An antibody Fv on the helical face of a Reinekea antitoxin Xre-like helix-turn-helix protein

The surface covered by this binder is a mixed one. Several helices supply small residues, aromatic rings and an arginine, and neighboring loops add acidic side chains, a proline and a second arginine. The target is the antitoxin Xre-like helix-turn-helix domain-containing protein from Reinekea, possibly one domain of a longer chain, and the binder is an antibody Fv made of a VH and a VL chain. Structures and outcomes alike are computed, taken from a model's scoring of the interface, and none has been measured.

Target sequence: MVPNGGSGTLQSPVHASAALRWFETMRDRQEWALSVDEQCELLGGIPRRTFQVWKKKALNREPVDLSRDVMERLSLLLGIYKAYQLVTPANRPELAGEWFQTPNDHALFQGQSVKTFLLSRGTMAALYAVRRYLDAARG

Starting Fv, VH then VL: VH: QVQLQESGPGLVAPSQSLSITCTVSGFSHTSKNINWVRQPPGKGLEWLGMINSSGLTFYNSALKSRLSISKDNSKSQVFLKMNSLHTDDTARYYCARLEYDGFDYWGQGTTVTVSS VL: DIVLTQSPASLSASVGETVTITCRASGNVFGFLAWYQQKQGKSPQLLVYYGSKLVDGVPSRFSGSGSGTQYSLKINSLQPDDFGSYYCQHDFILFTFGGGTKLEIK

Predicted structure:
């Protein structure tokens, strides 16, 4: 079952597989434009070869066993994606990926994009900070 | 050329078991995921289950207790078995290949009628 | 389980018209939404996957759109060959079909 925005609910290898399939879509230029190396960094600096094995299994709808740390990071990234959908005007869905990738003047990001902020820090604290920022943006 | 073809019993009595065979050609069924879908007369599509390339099976939760999917790697065949049939199980049964995050090739389907 | 609600259940339209069919999910499917066309007596055919990607060979007058829980299939300039039934399907966690939309010529 896909988590309802909570961490730790991606405990099932079947759910991890589905989340990894979602994460692959974040390579699209109109989404997050992630490279494979950037994906590995967001998941905690995992080896590229290990990530490619997980991706191949997920695309084949095989269950994937992930560590607790990787599962939590993936869950937070899903949560950030869902939060962007909620703050984006319904008739302009392309803005979610655009806002994630463009420089942000909010004090948290100091002129970096949210993408750059997450990649440069590499911590779960940064993921939670972005989540709080997006919750505040909803009002 | 990718092809899937279903073969089944046609007419089956209530309380009996249904067995349908999906025969594939033009691709390896051991490298692709095969799904079963049914369609009662005049009604919509209902997903029944899947067998993935590793042999793991997944089922529609409402029907799980009555369904079994298996495959024979040497004969390019995937099998659907459904136990304890009801007249409501009357439908056209399809097998389909998962590709492109969707079912890209379907068999022509086989009609199964559950009736006394 | 995620439930898909299609609307309308049936629709009459003339050749040359533009129609839109909608699919609402009870939970986020993250763009993993496909559309199928089924002509009477035939097997379903995949038109769109991942919300908006057209299968090779599908005419560009078909377009899929949407995100989250709300998805649509638009058919511009209906042709005689477009009449039949249309189904949405999510494939995020396993698979579920919508109830279908019958598109009839009028």
């Amino acid at each position: 079952m896909v988590p309802n925005g909570g961490s730790g609910t991606l405990q099932s290898p079947v759910h991890a597989s589905a989340a990894l399939r979602w994460f692959e879509t974040m390579r699209d230029r109109q989404e997050w434009a992630l490279s494979v190396d950037e994906q590995c960094e967001l998941l905690g600096g995992i080896p590229r070869r290990t990530f490619q094995v997980w991706k191949k299994k997920a695309l084949n709808r095989e269950p994937v066993d992930l560590s607790r740390d990787v599962m939590e990071r993936l869950s937070l990234l899903l949560g950030i994606y869902k939060a962007y959908q909620l703050v984006t005007p319904a008739n302009r869905p392309e803005l979610a990926g655009e806002w994630f990738q463009t420089p942000n003047d909010h004090a948290l990001f100091q002129g970096q994009s949210v993408k750059t902020f997450l990649l440069s820090r590499g911590t779960m604290a940064a993921l939670y900070a972005v989540r709080r920022y997006l919750d505040a943006a909803r009002g | 050329q990718v092809q899937l073809q279903e073969s089944g019993p046609g007419l089956v009595a209530p309380s009996q078991s249904l067995s349908i065979t999906c025969t594939v050609s033009g691709f390896s069924h051991t490298s692709k995921n095969i799904n079963w879908v049914r369609q009662p007369p005049g009604k919509g599509l209902e997903w029944l289950g899947m067998i993935n390339s590793s042999g793991l099976t997944f089922y529609n939760s409402a029907l799980k207790s009555r369904l079994s999917i298996s495959k024979d790697n040497s004969k390019s065949q995937v099998f659907l078995k459904m136990n304890s049939l009801h007249t409501d199980d009357t439908a056209r049964y399809y097998c389909a290949r998962l590709e492109y995050d969707g079912f890209d090739y379907w068999g022509q389907g086989t009609t199964v009628t559950v009736s006394s | 389980d995620i439930v898909l609600t299609q609307s309308p259940a049936s629709l009459s339209a003339s050749v040359g018209e533009t129609v839109t069919i909608t699919c609402r999910a009870s939970g986020n499917v993250f763009g993993f939404l496909a559309w199928y066309q089924q002509k009477q007596g035939k097997s379903p055919q995949l038109l769109v996957y991942y919300g908006s990607k057209l299968v090779d060979g599908v005419p560009s007058r078909f377009s899929g759109s949407g995100s989250g829980t709300q998805y649509s299939l638009k058919i511009n300039s209906l042709q005689p060959d477009d009449f039949g039934s249309y189904y949405c399907q999510h494939d995020f966690i396993l698979f579920t079909f919508g109830g279908g939309t019958k598109l009839e010529i009028k």

Residues are numbered sequentially along each chain as shown, not by an antibody scheme. On the target, the helical part of the site includes V14, H15, A18, R21, W22, T25, N60, L78, Y81, K82 and Q85, and the loops contribute D28, E31, R61, E62 and P63. In the starting model, VH lay over the stretch from N60 to P63: N33, S53 and S54 formed hydrogen bonds there, L56 packed against P63, and L98 against R61. VL covered the helices, with F30 against W22, L78, Y81 and K82, F32 against R21, W22 and T25, and F92 against A18. Acidic residues from both chains, VH D101 and VL D91, formed salt bridges with the target's R21 and R61. Each variant below was built on the working design, meaning the best found up to that point.

The first variant carried the VH mutation D101->E, in CDR-H3. D101 formed salt bridges with the target's R21 and R61. Once the mutation was made, the predicted interaction with the target was strengthened, and E101 entered the working design. Yet the modelled E101 only grazed R61. Glutamate keeps the negative charge on a longer side chain, but the contacts do not explain the gain.

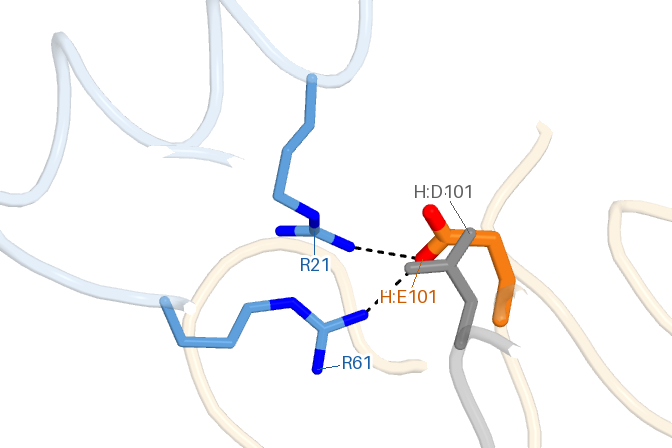
VH D101->E beside the target's R21 and R61, with the old side chain in gray, the new one in orange and the target residues in blue. Only one of the repeated predictions is pictured each time, with dashes for its possible hydrogen bonds; the text follows the consensus of the predictions, so the two can differ.

The next variant paired two VL mutations in CDR-L3, F92->E and F95->D. F92 packed on the target's A18 and formed a hydrogen bond to R21 through its own backbone, while F95 packed on R61. On the computed evidence, the pair was a large loss for binding, and the working design stayed as it was. The model offered no trustworthy placement for either new residue. Two nonpolar rings had been exchanged for charged groups, which probably cost packing, but the pair cannot show which mutation mattered more.

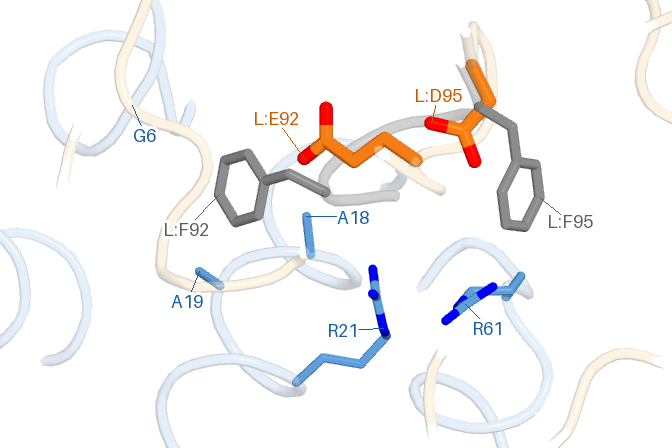
VL F92->E and F95->D, laid onto the earlier design's pose, near the target's A18, R21 and R61.

Attention then moved to CDR-H2 and the VH mutation F58->Y. F58 made only slight contact with the target's R61. It was F58->Y whose consequences were computed here: predicted binding improved, and Y58 was carried forward. The tyrosine side chain formed a hydrogen bond to the backbone of R61. Tyrosine keeps the aromatic ring and adds a hydroxyl, so this new polar contact is a likely source of the gain.

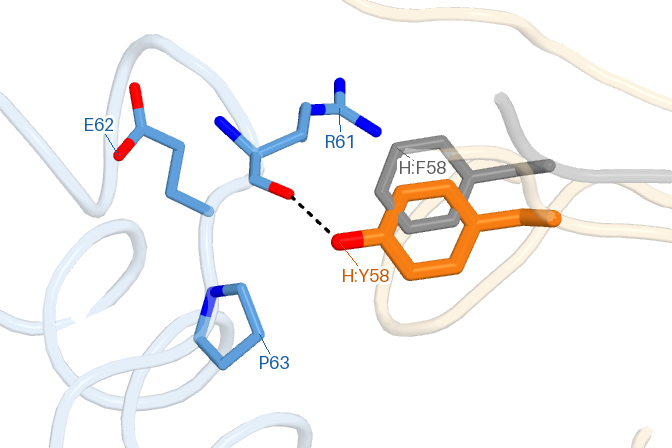
VH F58->Y near the target's R61, E62 and P63.

In CDR-L3, the VL mutation D91->W replaced an acid that met the target's R61 through a salt bridge and both R21 and R61 through backbone hydrogen bonds. Once it was made, the predicted interaction was severely undermined, and D91 was kept. No reliable pose emerged for W91. Tryptophan is bulky and uncharged, so it could not replace the salt bridge, which may account for much of the loss.

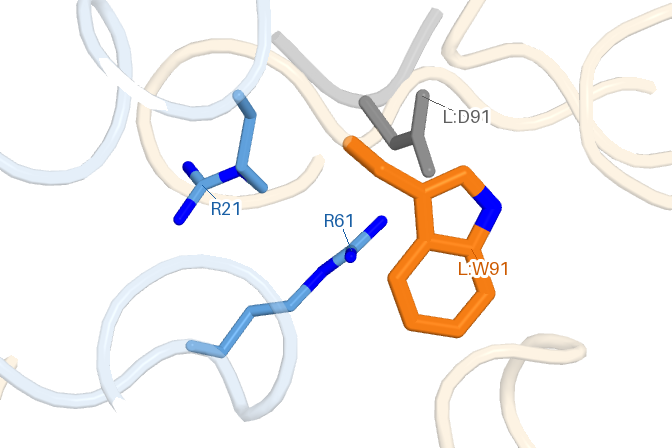
VL D91->W near the target's R21 and R61.

Another variant joined VH S54->T, in CDR-H2, with VL F92->W. S54 formed a hydrogen bond to the target's E62; F92 packed on A18, with its backbone bonded to R21. Taken together, the two mutations were a predicted non-event for binding, and neither was adopted. T54 had only light contact with N60 and E62. W92 kept the backbone bond to R21 and spread its packing over A18, A19 and W22, while D91 lost its backbone hydrogen bond to R61. Gains and losses may have offset each other, but the separate effects are unknown.

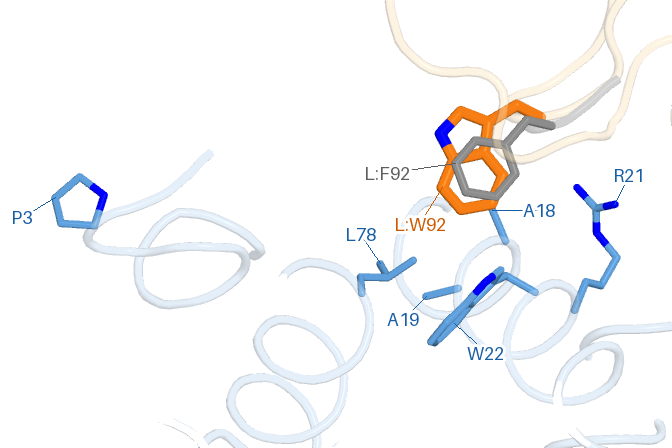
VL F92->W among the target's A18, A19, R21 and W22.

The VL mutation I93->V, also in CDR-L3, trimmed a side chain that packed on the target's H15. It was a change whose consequences were small: predicted binding held, and I93 stayed in the working design. V93 still packed on H15, although VH L56 lost its packing on E62. Valine is only slightly smaller than isoleucine and equally nonpolar, which fits the near-neutral result.

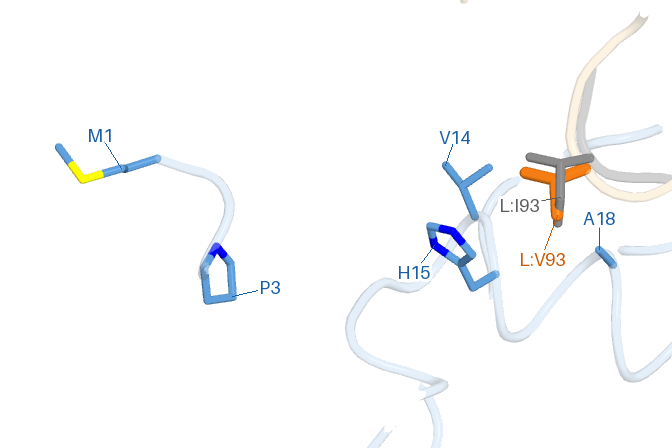
VL I93->V near the target's V14, H15 and A18.

The VH mutation L98->F, in CDR-H3, enlarged a residue that packed on the target's R61. Once it was made, the interaction was predicted to be badly undermined, so L98 remained. The modelled position of F98 could not be relied on. Both residues are nonpolar, so the larger aromatic ring may simply have been too bulky for this spot.

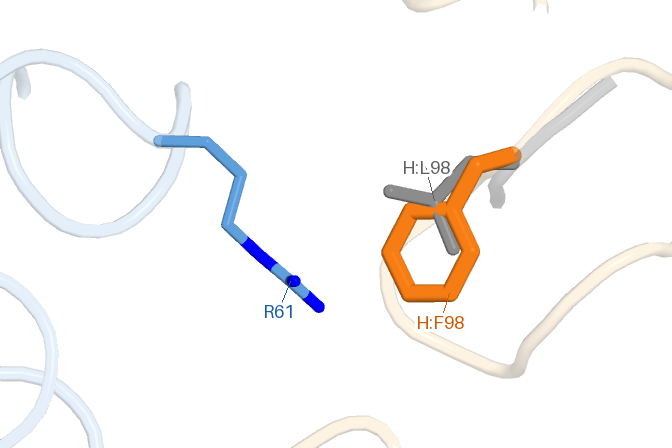
VH L98->F, laid onto the earlier design's pose, beside the target's R61.

I93->V appeared again, this time with VL V55->A in CDR-L2. V55 had no lasting contact with the target, and I93 packed on H15. By the model's account, the pair was a non-event for binding, and the working design did not change. A55 also stayed clear of the target, while V93 lightly touched V14, H15 and A18. All the side chains involved are small to medium and nonpolar, in keeping with a muted effect.

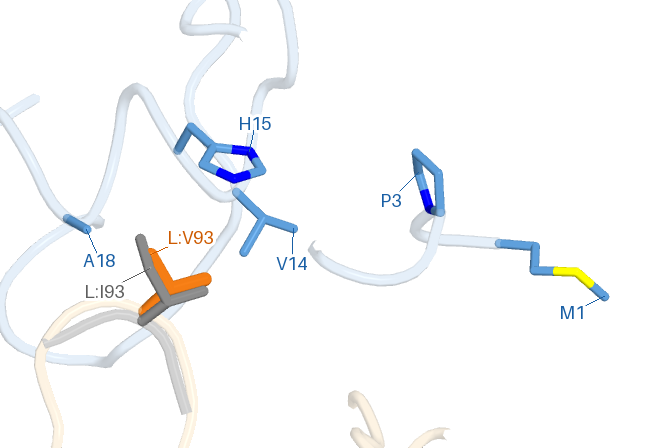
VL I93->V, from the variant that also carried V55->A, near the target's V14, H15 and A18.

Next came the VL mutation F92->L on its own. F92 still packed on the target's A18 and formed its backbone hydrogen bond to R21. The consequences computed for F92->L were large: predicted binding worsened sharply, and F92 was retained. The pose of L92 was too uncertain to interpret. Leucine is nonpolar but lacks the aromatic ring, and losing that ring may have mattered in this background.

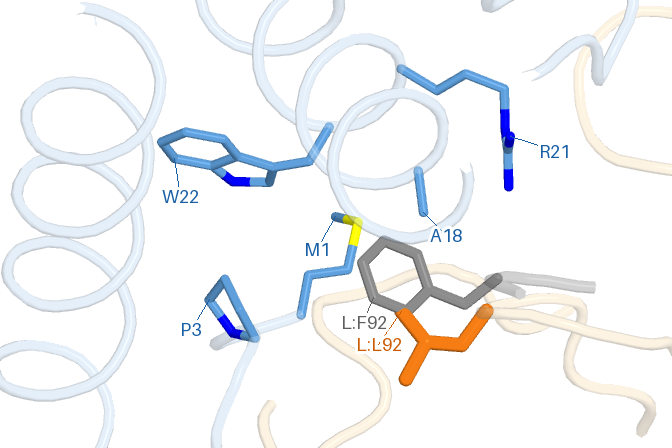
VL F92->L near the target's A18, R21 and W22.

VH position 58 was then revisited with Y58->R. Y58 formed a side-chain hydrogen bond to the backbone of the target's R61. Once arginine was in place, the predicted interaction was undermined, and Y58 stayed. R58 only brushed V14. N52 began to pack on N60, but S54 lost its hydrogen bond to E62 and VL D91 its backbone bond to R61. Placing a positive charge near the target's own arginine was probably unfavorable.

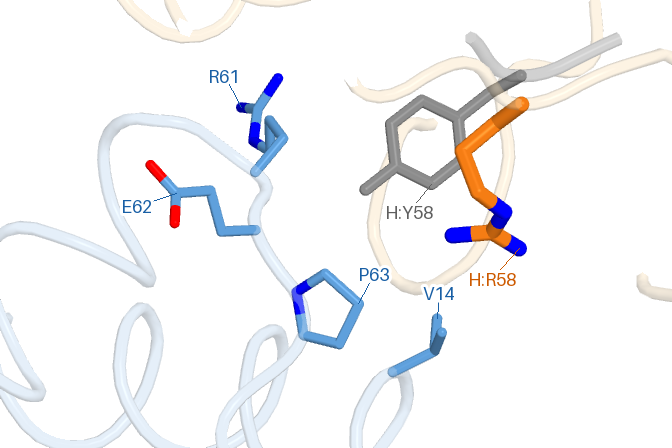
VH Y58->R near the target's V14, R61, E62 and P63.

The VH mutation N52->R changed another CDR-H2 residue, one in light contact with the target's N60, R61 and E62. In the model's terms, it was a heavy loss for binding, and N52 was kept. R52 could not be placed with confidence. Arginine is much larger than asparagine and shares its charge with the nearby R61; either feature may have contributed.

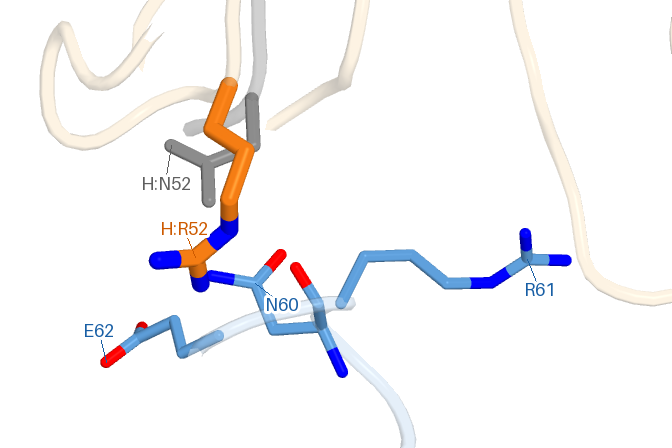
VH N52->R, laid onto the earlier design's pose, near the target's N60, R61 and E62.

Two VH mutations followed together: N33->T, in CDR-H1, and E101->D, which restored the starting residue in CDR-H3. N33 touched the target's N60 and R61 lightly, while E101, in the working design's current model, formed salt bridges with R21 and R61. The consequences computed for the pair were severe: predicted binding worsened greatly, and both N33 and E101 remained. Neither new residue had a dependable pose. Because the mutations came together, the loss cannot be assigned to either one.

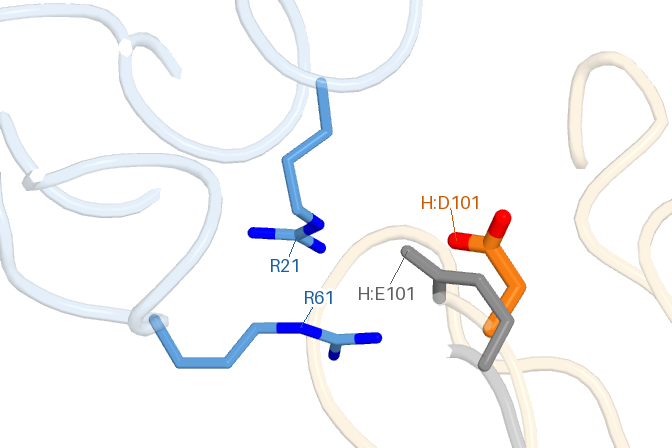
VH E101->D, from the variant that also carried N33->T, near the target's R21 and R61.

N33 was next changed alone, to isoleucine. The asparagine had only light contact with the target's N60 and R61. Once N33->I was made, the predicted interaction was strengthened, and I33 joined the working design. I33 packed on both N60 and R61, and N52 packed on N60 as well, although L98 lost its packing on R61. A larger nonpolar side chain probably suited this spot by offering more packing surface.

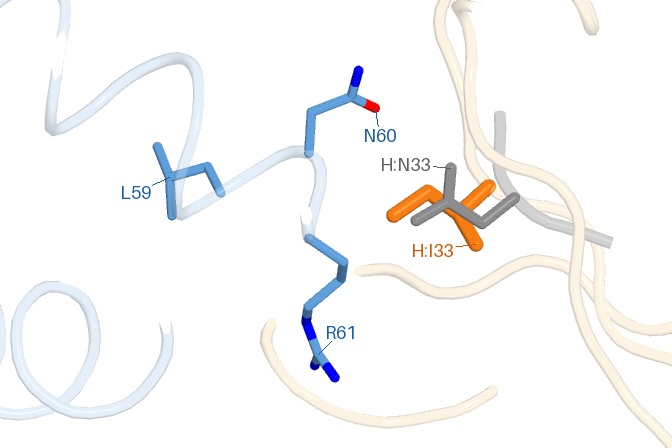
VH N33->I near the target's L59, N60 and R61.

With I33 in place, VL F92->L was tried again. F92 had the same contacts as before, packing on the target's A18 and a backbone hydrogen bond to R21. This time the mutation was a predicted non-event for binding, and F92 stayed. L92 kept the backbone bond and packed on V2; F30 also reached V2, and I93 packed on V14. These new nonpolar contacts may have made up for the lost ring. The same mutation had fared far worse before N33->I, so its effect appears to depend on the background.

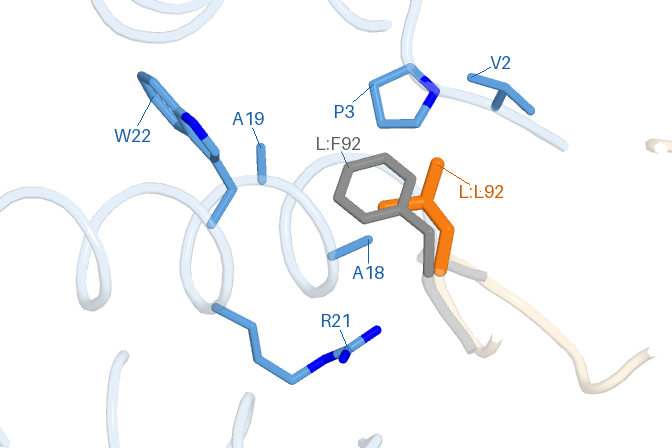
VL F92->L, in the design carrying VH I33, near the target's V2, A18, R21 and W22.

The same position then received asparagine, F92->N, in place of the ring that packed on the target's A18. The consequences computed for this mutation were large: predicted binding worsened greatly, and F92 was kept. N92 packed on M1 and V2 and formed side-chain hydrogen bonds to their backbones. D91 gained a salt bridge with R21 but lost its backbone bond to R61, while I93 and F95 lost their packing on H15 and R61. A small polar group was probably a poor substitute for a large nonpolar one.

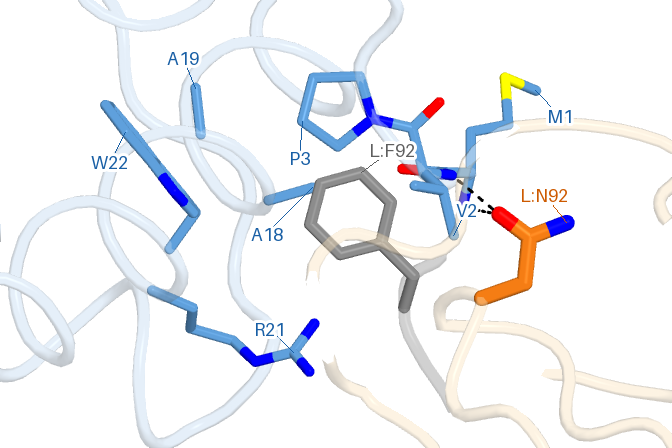
VL F92->N near the target's M1, V2, A18 and R21.

VH I33->A then cut back the residue that packed on the target's N60 and R61. Once it was made, the predicted interaction was undermined, and I33 stayed in the working design. A33 had no lasting contact with the target, and N52 no longer packed on N60, though L98 regained its packing on R61. Alanine is nonpolar but small, so lost packing surface is the likely reason.

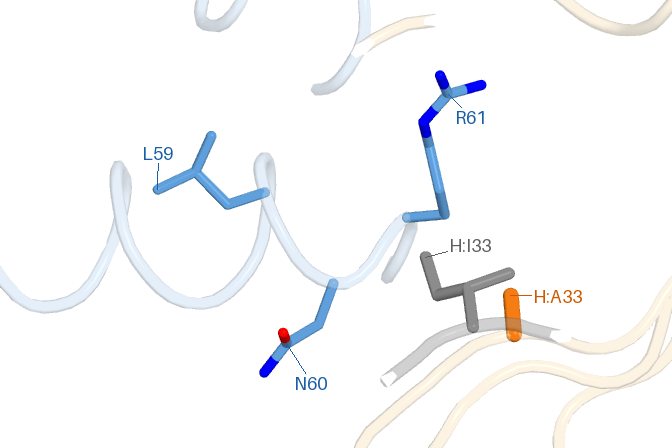
VH I33->A near the target's L59, N60 and R61.

Another pair combined VH E101->Q, in CDR-H3, with VL G31->N, in CDR-L1. E101 formed salt bridges with the target's R21 and R61, while G31 had no steady contact. By the model's estimate, the pair was a gain for binding, and both mutations were carried forward. Q101 barely met T25, but N31 formed a hydrogen bond to Y81. VL Y50 gained a hydrogen bond to E31, and the backbone of I93 gained one to R61. The new polar contacts may have outweighed the lost salt bridges, but the mutations were not tested apart.

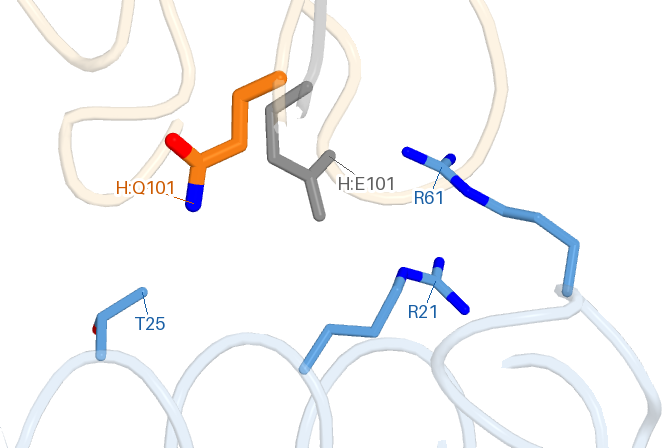
VH E101->Q, from the variant that also carried VL G31->N, near the target's R21, T25 and R61.

That variant was the overall best, predicted to bind far better than the starting Fv. It differs from the start by VH N33->I, F58->Y and D101->Q (reached through glutamate), and by VL G31->N.

Best design, VH then VL: VH: QVQLQESGPGLVAPSQSLSITCTVSGFSHTSKIINWVRQPPGKGLEWLGMINSSGLTYYNSALKSRLSISKDNSKSQVFLKMNSLHTDDTARYYCARLEYQGFDYWGQGTTVTVSS VL: DIVLTQSPASLSASVGETVTITCRASGNVFNFLAWYQQKQGKSPQLLVYYGSKLVDGVPSRFSGSGSGTQYSLKINSLQPDDFGSYYCQHDFILFTFGGGTKLEIK

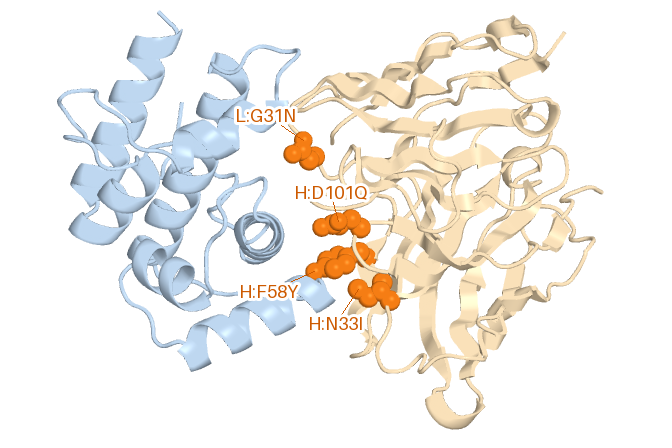
The whole complex, with the target in pale blue, the binder in pale orange, and the side chains that differ from the start shown as orange spheres.

What this target wants from a binder can be stated only as what the predictions favor. Around the target's N60 and R61, they favor a sizeable nonpolar residue at VH 33: isoleucine outranked both asparagine and alanine, while threonine was seen only alongside another mutation. They favor tyrosine at VH 58, where its hydroxyl can bond to the backbone of R61, over phenylalanine or arginine. They also favor keeping VH N52 and L98, since arginine at the first and phenylalanine at the second were both costly.

On the VL side, D91 appears valuable for its salt bridge with the target's R61, although tryptophan was the only replacement tried. Position 92, beside A18, favors a large nonpolar side chain. Phenylalanine is the safest choice, tryptophan was tolerated alongside another mutation, leucine depended on the background, and asparagine was poor. Position 93, near H15, accepts isoleucine or valine. F30 and F32 cover W22 and its neighbors in the model, but neither was tested by mutation.

VH 101 calls for more caution. Glutamate outranked aspartate there, and glutamine came with a further gain only alongside VL N31, so an acid does not seem essential, and a modelled salt bridge is not proof of its own worth. The clearest things to avoid are added positive charge close to R61, extra bulk at VH 98, and small polar replacements at VL 92.